Interviewer: How does a small protein grip a surface crowded with both positive and negative side chains, where water competes for every polar group? That is the problem posed by a site spanning helix and strand on NT-9, a synthetic loop-helix-loop design with an NTF2 fold.

The target is: GSHMSREEIRKVVEEYIRLLYTDPDQFKKAARDKLLSPDVRIEIGNYTFDSRNLDRFLDAMQEWASRYDRVEIRKVQVDGNHVRVEIELESNGKKWTFEIEVEVRNGKIKRIRQQVDPEYKKVVQNLWNNT

The starting minibinder, of 64 residues, is: MKIVDIIYRIKYKSGKKKVLIFSYPGDEADELMEMGIPYKTAQALEADEDVEEVELIIRIRPAE

A model of the two together, with the target as the first chain:
């Protein structure tokens, strides 16, 4: 192996997602202190976040996560420093699925990219515009 | 409290499929993940000559 194994890269990404949905208070602290690079760049549809608005992003993610009681992290593909993962969220029997691409560098998340499918565009707009 | 299911979805070269599910409280799942146990288990399952692919899936749900 080189600097990080496939397992180590996957572990960082899965910890980020898992904490968000299991322990929101620890999520914000871990994201800020351990999991996200200081120069992280996050792109969700047309919305971009970085260190200047990271707290707003993390608060929005916590609010988003609070809407769902079941989460599945699956179809994880590691290619070099990039991880693609499918996340399925469920609330009241209704399921939503999306994919994110995450770049990991030096043990930390450097970039997150998510395309927003048309059926979720309004929900994502409402989340980010109201935060 | 949340429950974490560690799921191994196994596809055999024959085309047959099998699913193994192990459930833990979130803090115990954290410990297993830190030790790399689910990843090592998936690797061991993939080493079987009859196995084509193993997918590790993590599911988070409320306690029931």
């Amino acid at each position: 192996g080189s600097h990080m194994s496939r397992e180590e890269i996957r572990k960082v990404v899965e910890e980020y997602i898992r904490l968000l949905y299991t322990d929101p208070d620890q999520f914000k602290k871990a994201a800020r202190d351990k999991l996200l690079s200081p120069d992280v760049r996050i792109e969700i549809g047309n919305y971009t976040f970085d260190s200047r608005n990271l707290d707003r992003f993390l608060d929005a993610m916590q609010e988003w996560a609070s809407r769902y009681d079941r989460v599945e992290i699956r179809k994880v593909q590691v290619d070099g420093n990039h991880v693609r993962v499918e996340i399925e969220l469920e609330s009241n029997g209704k399921k939503w699925t999306f994919e994110i691409e995450v770049e990991v560098r030096n043990g930390k998340i450097k970039r997150i990219r998510q395309q927003v499918d048309p059926e979720y565009k309004k929900v994502v707009q409402n989340l980010w515009n109201n935060t | 409290m949340k429950i974490v299911d560690i799921i191994y979805r196994i596809k055999y070269k024959s085309g047959k499929k099998k699913v193994l599910i192990f459930s833990y409280p979130g803090d115990e799942a954290d410990e297993l993940m830190e030790m790399g146990i689910p990843y090592k288990t998936a690797q061991a399952l993939e080493a079987d000559e009859d196995v084509e692919e193993v997918e590790l899936i993590i599911r988070i749900r409320p306690a029931e």

Designer: Every structure and binding outcome here is a computed prediction, with no assay behind it. Each variant is compared with the parent sequence, meaning the best design so far.

Interviewer: Take K2R, L56M and I58V. In the binder's first strand, Lys2 touches target Thr22. In its third, Leu56 and Ile58 lie against target Arg10 and Ile73, respectively, and hydrogen-bond to them through the backbone. Is this variant a downgrade?

Designer: No, it is predicted to be a lateral move, so the parent stays. Arg2 bonds to the backbone of target Tyr21 and Asp69, while Met56 and Val58 keep the old contacts. Backbone bonds probably tolerate such conservative substitutions.

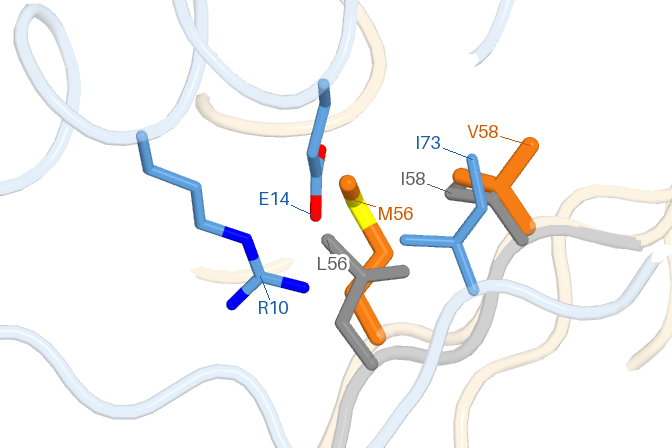
I58V and L56M beside target Arg10, Glu14 and Ile73, with old side chains gray, new ones orange and target residues blue. In every panel, a dashed line is a polar contact in that particular model; the text goes by what most predictions agree on, which may be fewer bonds.

Interviewer: Gln43, in the binder's second helix, has no lasting target contact. True or false: Q43R weakens binding.

Designer: False; predicted binding barely shifts. The binder adopts a different pose, but Arg43 finds no steady partner either, and it is not kept.

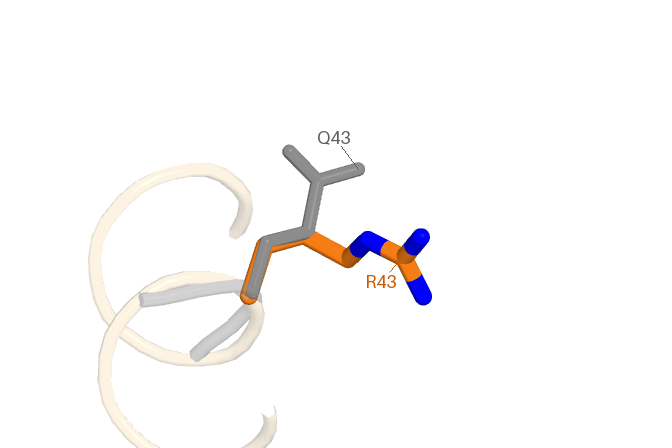
Q43R, with the old binder laid onto the new pose.

Interviewer: Neighboring Ala42 also lacks a steady contact. What happens to binding with A42E?

Designer: It is predicted to go up, and A42E joins the parent sequence. Glu42 forms a salt bridge with target Arg10. The longer, negative side chain likely helps by reaching a charge that alanine cannot use.

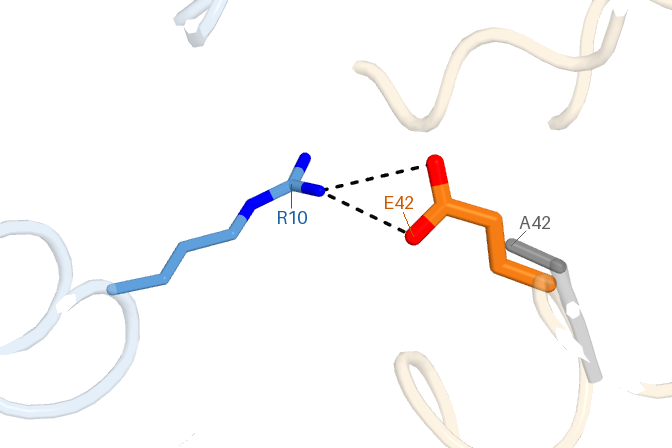
A42E beside target Arg10.

Interviewer: In the binder's third strand, Arg59 pairs with target Glu72, and Pro62 touches target Asp69 and Arg70. Ile60 nestles against target Arg18, Thr22 and Val71, bonding backbone to backbone with the last. Is binding worse or better with R59L, I60E and P62Y?

Designer: Worse, by prediction. The pose changes and all three positions lose steady contact. Putting a charge into Ile60's snug position may be costly, but the substitutions cannot be judged separately.

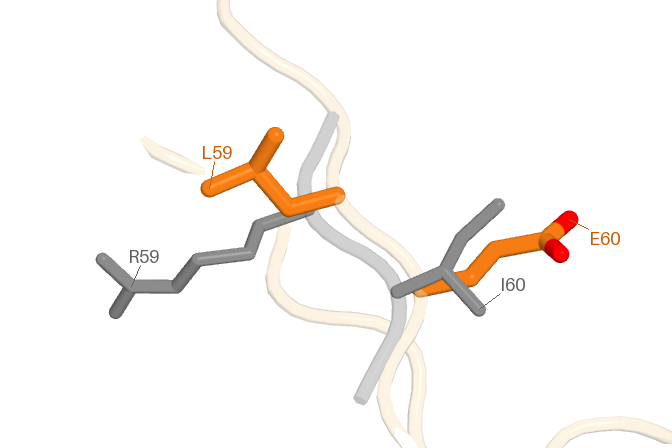
I60E and R59L, with the old binder laid onto the new pose.

Interviewer: In the current parent, Gln43 grazes target Glu7. Does Q43R improve affinity here?

Designer: No, predicted affinity is steady, and the parent stands. Arg43 makes a salt bridge with target Glu7, while binder Ile60 loses its packing against target Val71. The effects may offset each other, or the bridge may simply be worth little.

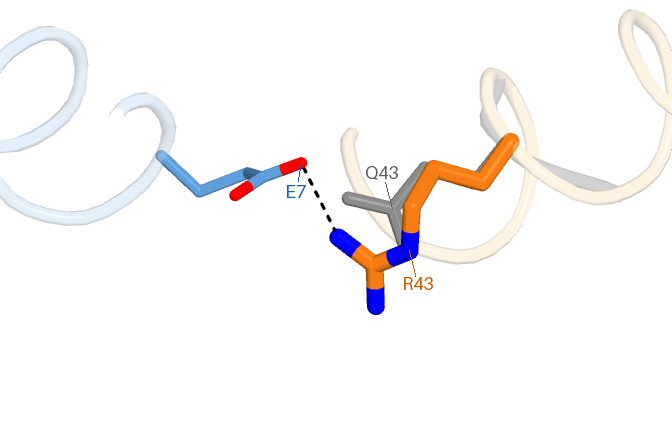
Q43R beside target Glu7.

Interviewer: R59K replaces the arginine that rests against target Glu72 and pairs with its charge. Should we consider it a downgrade?

Designer: Yes, a predicted downgrade. Lys59 loses the bridge and sits near target Arg70, another positive charge. Arginine's reach and broad hydrogen-bonding tip seem to matter beyond charge alone.

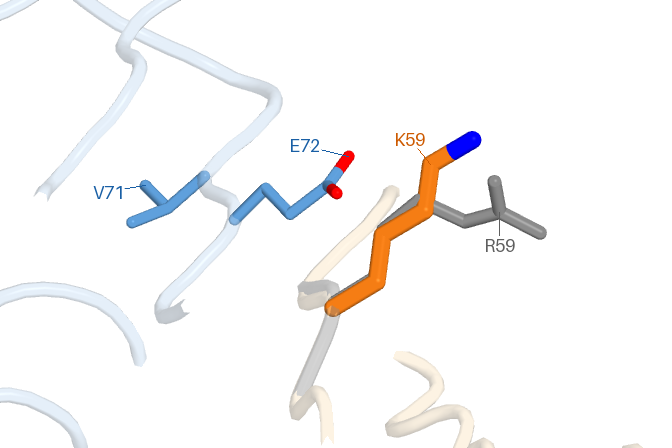
R59K beside target Val71 and Glu72.

Interviewer: Binder Glu34, in the first helix, forms salt bridges with target Lys11 and Lys34. Binder Tyr39 lies across target Glu7, Arg10, Lys11 and Glu14, hydrogen-bonding to the last, and binder Glu42 pairs with target Arg10. True or false: E34Q, Y39F and E42Q together weaken binding.

Designer: True, it is predicted to become far weaker. The glutamines only brush target Lys11 and Arg10, and Phe39 keeps just target Glu7 and Arg10. Side-chain shapes hardly change, so the missing charges and hydroxyl are the likely cause, in unknown shares.

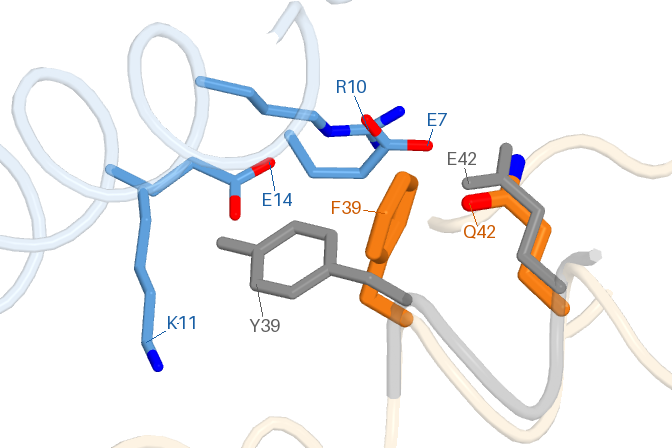
Y39F and E42Q beside target Glu7, Arg10, Lys11 and Glu14.

Interviewer: Consider I60N, R61E and P62A. Ile60 meets target Arg18, Thr22 and Val71, Arg61 lies along target Arg70, and Pro62 touches target Asp69 and Arg70. What happens to binding?

Designer: It is expected to go down. The binder shifts pose, and none of the new residues holds a contact. This end of the strand probably helps position the whole binder.

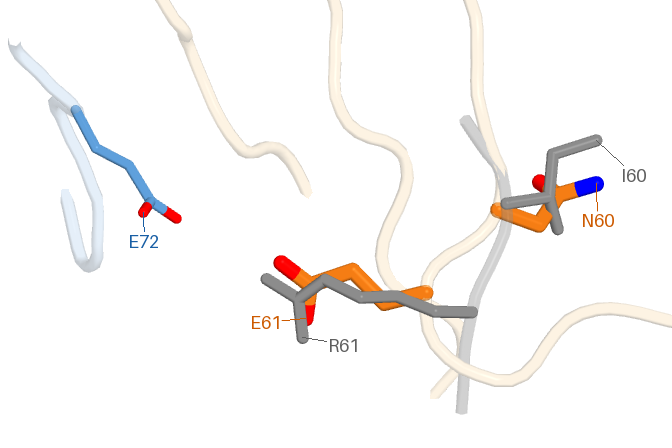
I60N and R61E near target Glu72, with the old binder laid onto the new pose.

Interviewer: Asp30, in the binder's first helix, pairs with target Arg18, Gln43 skims target Glu7, and Leu56 contacts target Arg10. Is binding worse or better with D30K, Q43R and L56W?

Designer: Far worse in the prediction. Lys30 scarcely reaches target Arg18, Arg43 bridges to target Glu7, and Trp56 keeps leucine's contacts. Despite some new contacts elsewhere, binder Tyr39 loses target Glu14 and binder Glu42 loses its bridge. Tryptophan's bulk could be disturbing that cluster, and charge reversal at 30 could also hurt.

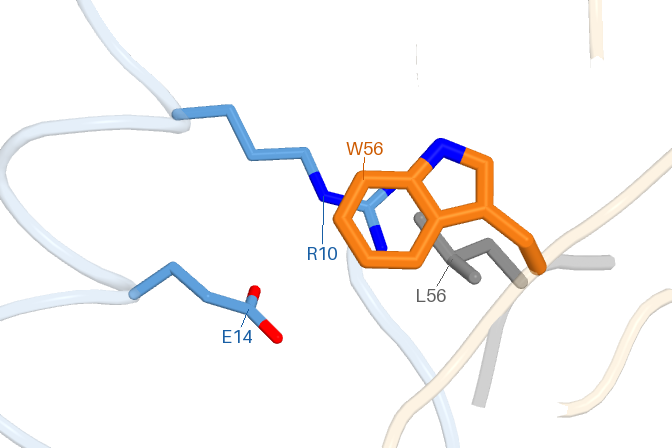
L56W beside target Arg10 and Glu14.

Interviewer: Binder Arg61 rests against target Arg70, a like charge. Does R61Y improve affinity?

Designer: No, predicted affinity drops. Tyr61 still touches target Arg70, but binder Arg59 and Ile60 lose packing against target Glu72 and Val71. The ring may unsettle its strand neighbors.

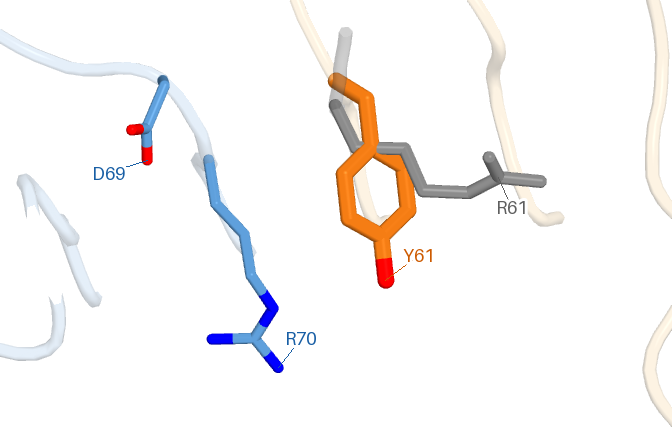
R61Y beside target Asp69 and Arg70.

Interviewer: Now E34L, G36S and R59F. Glu34 pairs with target Lys11 and Lys34, Gly36 in a binder loop grazes target Glu7, and Arg59 pairs with target Glu72. Is this a downgrade?

Designer: Yes, a large predicted downgrade. In a changed pose, Leu34 and Ser36 have no steady partners, while Phe59 settles among target Ile17, Arg18, Tyr21, Thr22, Val71 and Ile73. One well-surrounded ring apparently cannot make up for the lost arrangement.

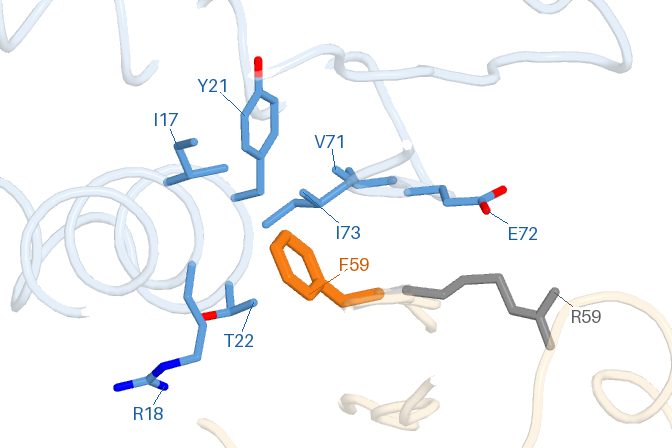
R59F among target Ile17, Arg18, Tyr21, Thr22, Val71, Glu72 and Ile73.

Interviewer: Return to binder Arg61, alongside target Arg70. True or false: R61F weakens binding.

Designer: True, modelled binding is far weaker. Phe61 stays against target Arg70, but binder Ile60 loses packing with target Val71, and binder Lys2 loses a bond to the backbone of target Tyr21. Tyrosine has those losses too, so the contacts do not explain the larger drop.

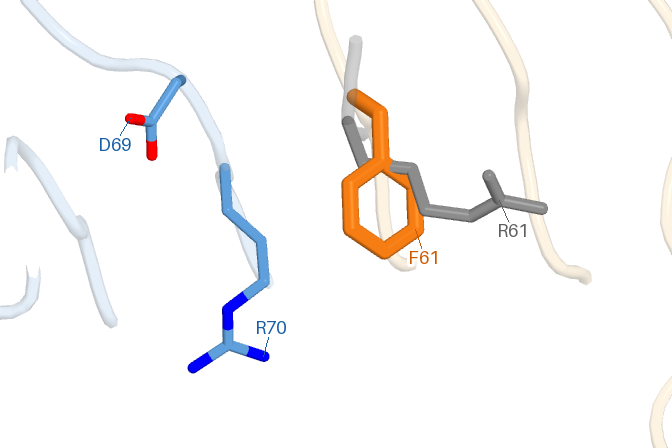
R61F beside target Asp69 and Arg70.

Interviewer: What happens with R61A, which trims that same neighbor of target Arg70 to a methyl group?

Designer: Predicted binding goes down. Ala61 still touches target Arg70, while binder Arg59 fits less closely against target Glu72. Ring bulk alone therefore seems unable to explain this position's sensitivity.

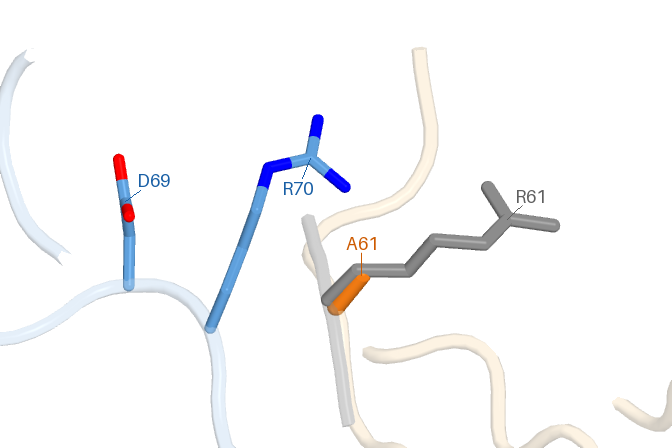
R61A beside target Asp69 and Arg70.

Interviewer: R61E swaps the positive side chain next to target Arg70 for a negative one. Is binding worse or better?

Designer: Far worse, as computed. The pose changes, and Glu61 has no lasting contact despite the opposite charge on offer. Arginine may help hold the strand in place, though the contacts do not reveal how.

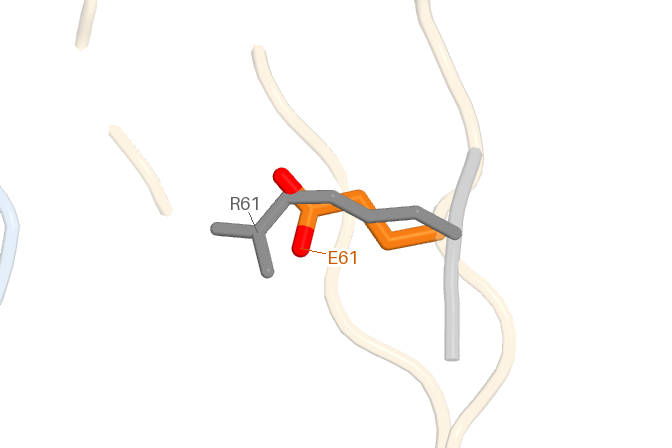
R61E, with the old binder laid onto the new pose.

Interviewer: Binder Lys2 bonds to the backbone of target Tyr21, binder Tyr39 spans target Glu7, Arg10, Lys11 and Glu14, and binder Ile60 meets target Arg18, Thr22 and Val71. Do K2Y, Y39H and I60Y improve affinity?

Designer: No, predicted affinity drops sharply. Tyr2 touches target Thr22 instead. His39 keeps the hydrogen bond to target Glu14 but loses packing there and on target Lys11. Tyr60 retains isoleucine's contacts, yet binder Met33 and Ile58 lose packing on target Arg18 and Ile73. A smaller ring at 39 and crowding at 60 could both contribute.

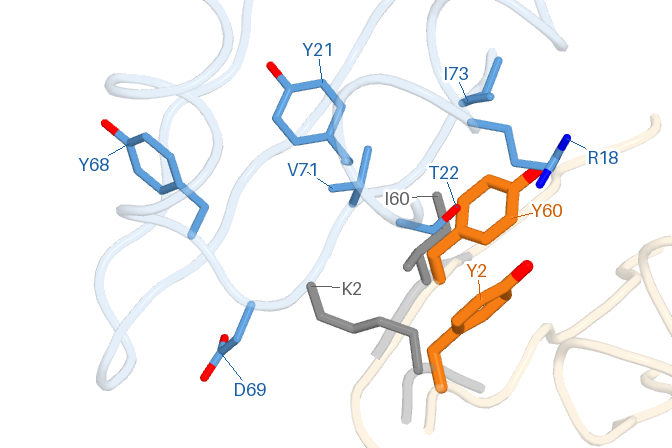
I60Y and K2Y near target Arg18, Tyr21, Thr22 and Val71.

Interviewer: Glu55, in the binder's third strand, hydrogen-bonds to the backbone of target Lys75. Is E55T a downgrade?

Designer: Yes, it is predicted to be. Thr55 makes no steady contact, probably because it is too short to reach that backbone.

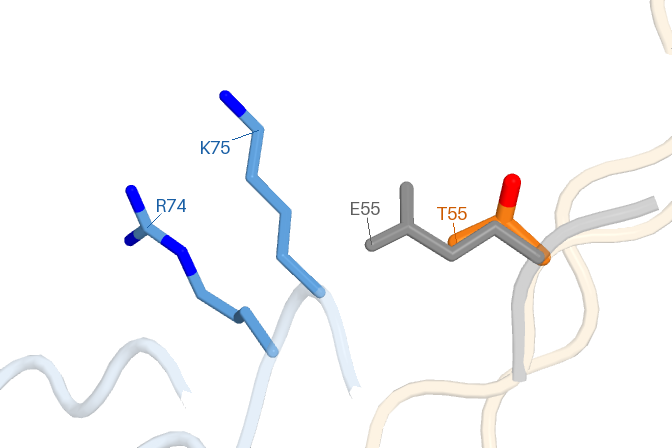
E55T beside target Arg74 and Lys75.

Interviewer: Binder Glu34 bridges to target Lys11 and Lys34, bonds through its backbone to that Lys11, and sits near target Glu15. True or false: E34D weakens binding.

Designer: False; computed binding hardly moves, and the parent stays. Asp34 loses the salt bridges but keeps the backbone bond, still near target Glu15. That suggests the backbone bond matters more than the bridges.

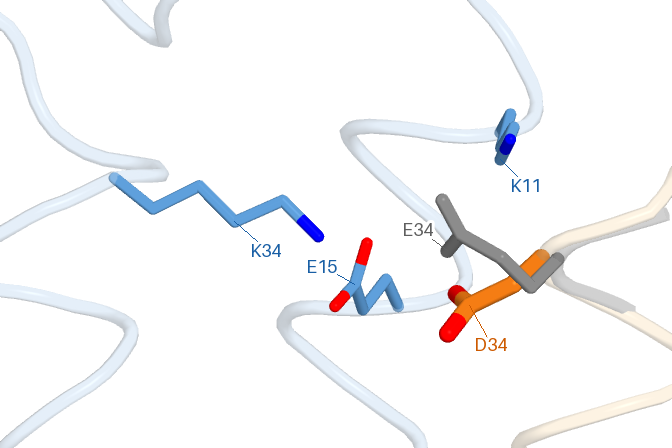
E34D beside target Lys11, Glu15 and Lys34.

Interviewer: Gly36, in the loop between the binder's helices, only brushes target Glu7. What happens with G36V?

Designer: Predicted binding falls steeply. Val36 has no steady contact, binder Glu34 loses its backbone bond to target Lys11, and binder Tyr39 loses its bond to target Glu14 and its packing on target Arg10. Glycine likely permits a turn that positions both neighbors and that branched valine resists.

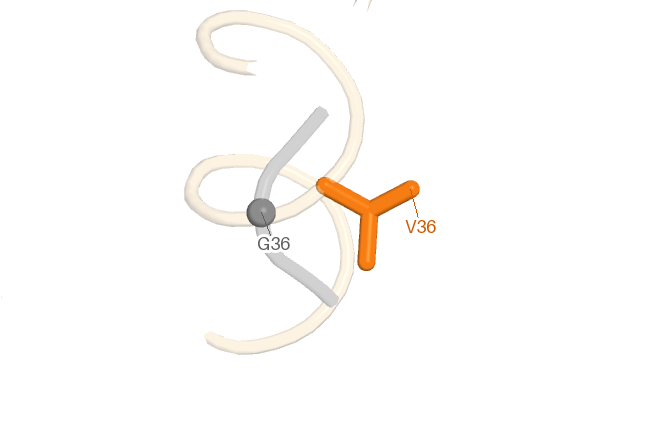
G36V, with the old binder laid onto the new pose.

Interviewer: Binder Asp30 pairs with target Arg18, its helix neighbor Glu31 has no steady contact, and binder Gln43 grazes target Glu7. Is binding worse or better with D30N, E31R and Q43R?

Designer: Better, by prediction, and all three are carried forward. Asn30 hydrogen-bonds to target Arg18 and Thr22, Arg43 bridges to target Glu7, and Arg31 has no steady partner. Q43R alone changes little, so the gain may involve asparagine's ability to both donate and accept hydrogen bonds, or an indirect effect of Arg31. No variant separates them.

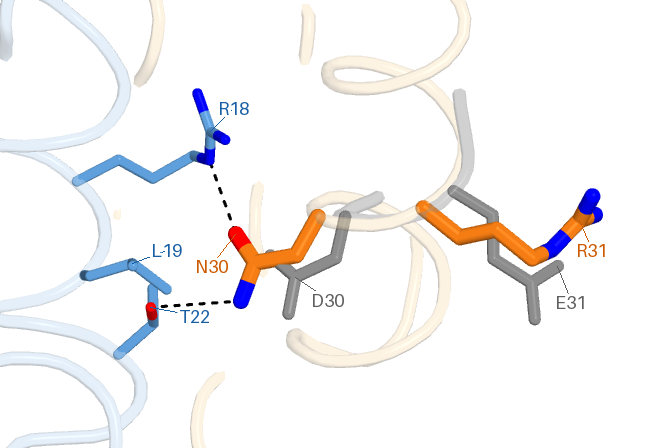
D30N and E31R near target Arg18, Leu19 and Thr22.

Interviewer: Which design is best overall?

Designer: The one carrying D30N, E31R, A42E and Q43R. It is predicted to bind far better than the start, with a confidently modelled interface.

Its sequence is: MKIVDIIYRIKYKSGKKKVLIFSYPGDEANRLMEMGIPYKTERALEADEDVEEVELIIRIRPAE

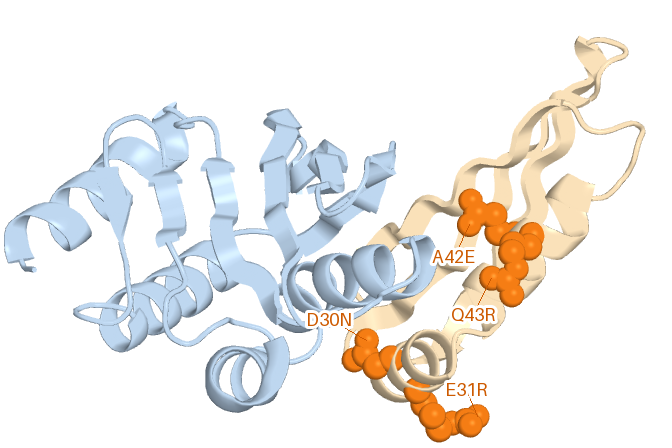
The final complex, with the target pale blue, the binder pale orange and side chains that differ from the start as orange spheres.

Interviewer: What does this target want from a binder?

Designer: The predictions favor a strand that pairs with the target's own, using the backbone of binder positions 58 and 60 against target Ile73 and Val71. Along the binder's strand they favor glutamate's reach at 55, moderately sized nonpolar side chains at 56, 58 and 60, and arginine at both 59 and 61, even though 61 faces a like charge.

On the binder's helical side, they favor glycine at 36, tyrosine at 39 bonded to target Glu14, and glutamate at 42 facing target Arg10. Either acidic residue serves at 34, where the backbone bonds to target Lys11. Asparagine at 30 and arginines at 31 and 43 are favored as a set.

They argue against valine in the glycine loop, threonine at 55, lysine at 59, and aromatic, tiny or acidic residues at 61. Less certainly, since these come only in combinations, they also disfavor lysine at 30, tryptophan at 56, and polar or bulky replacements for Ile60.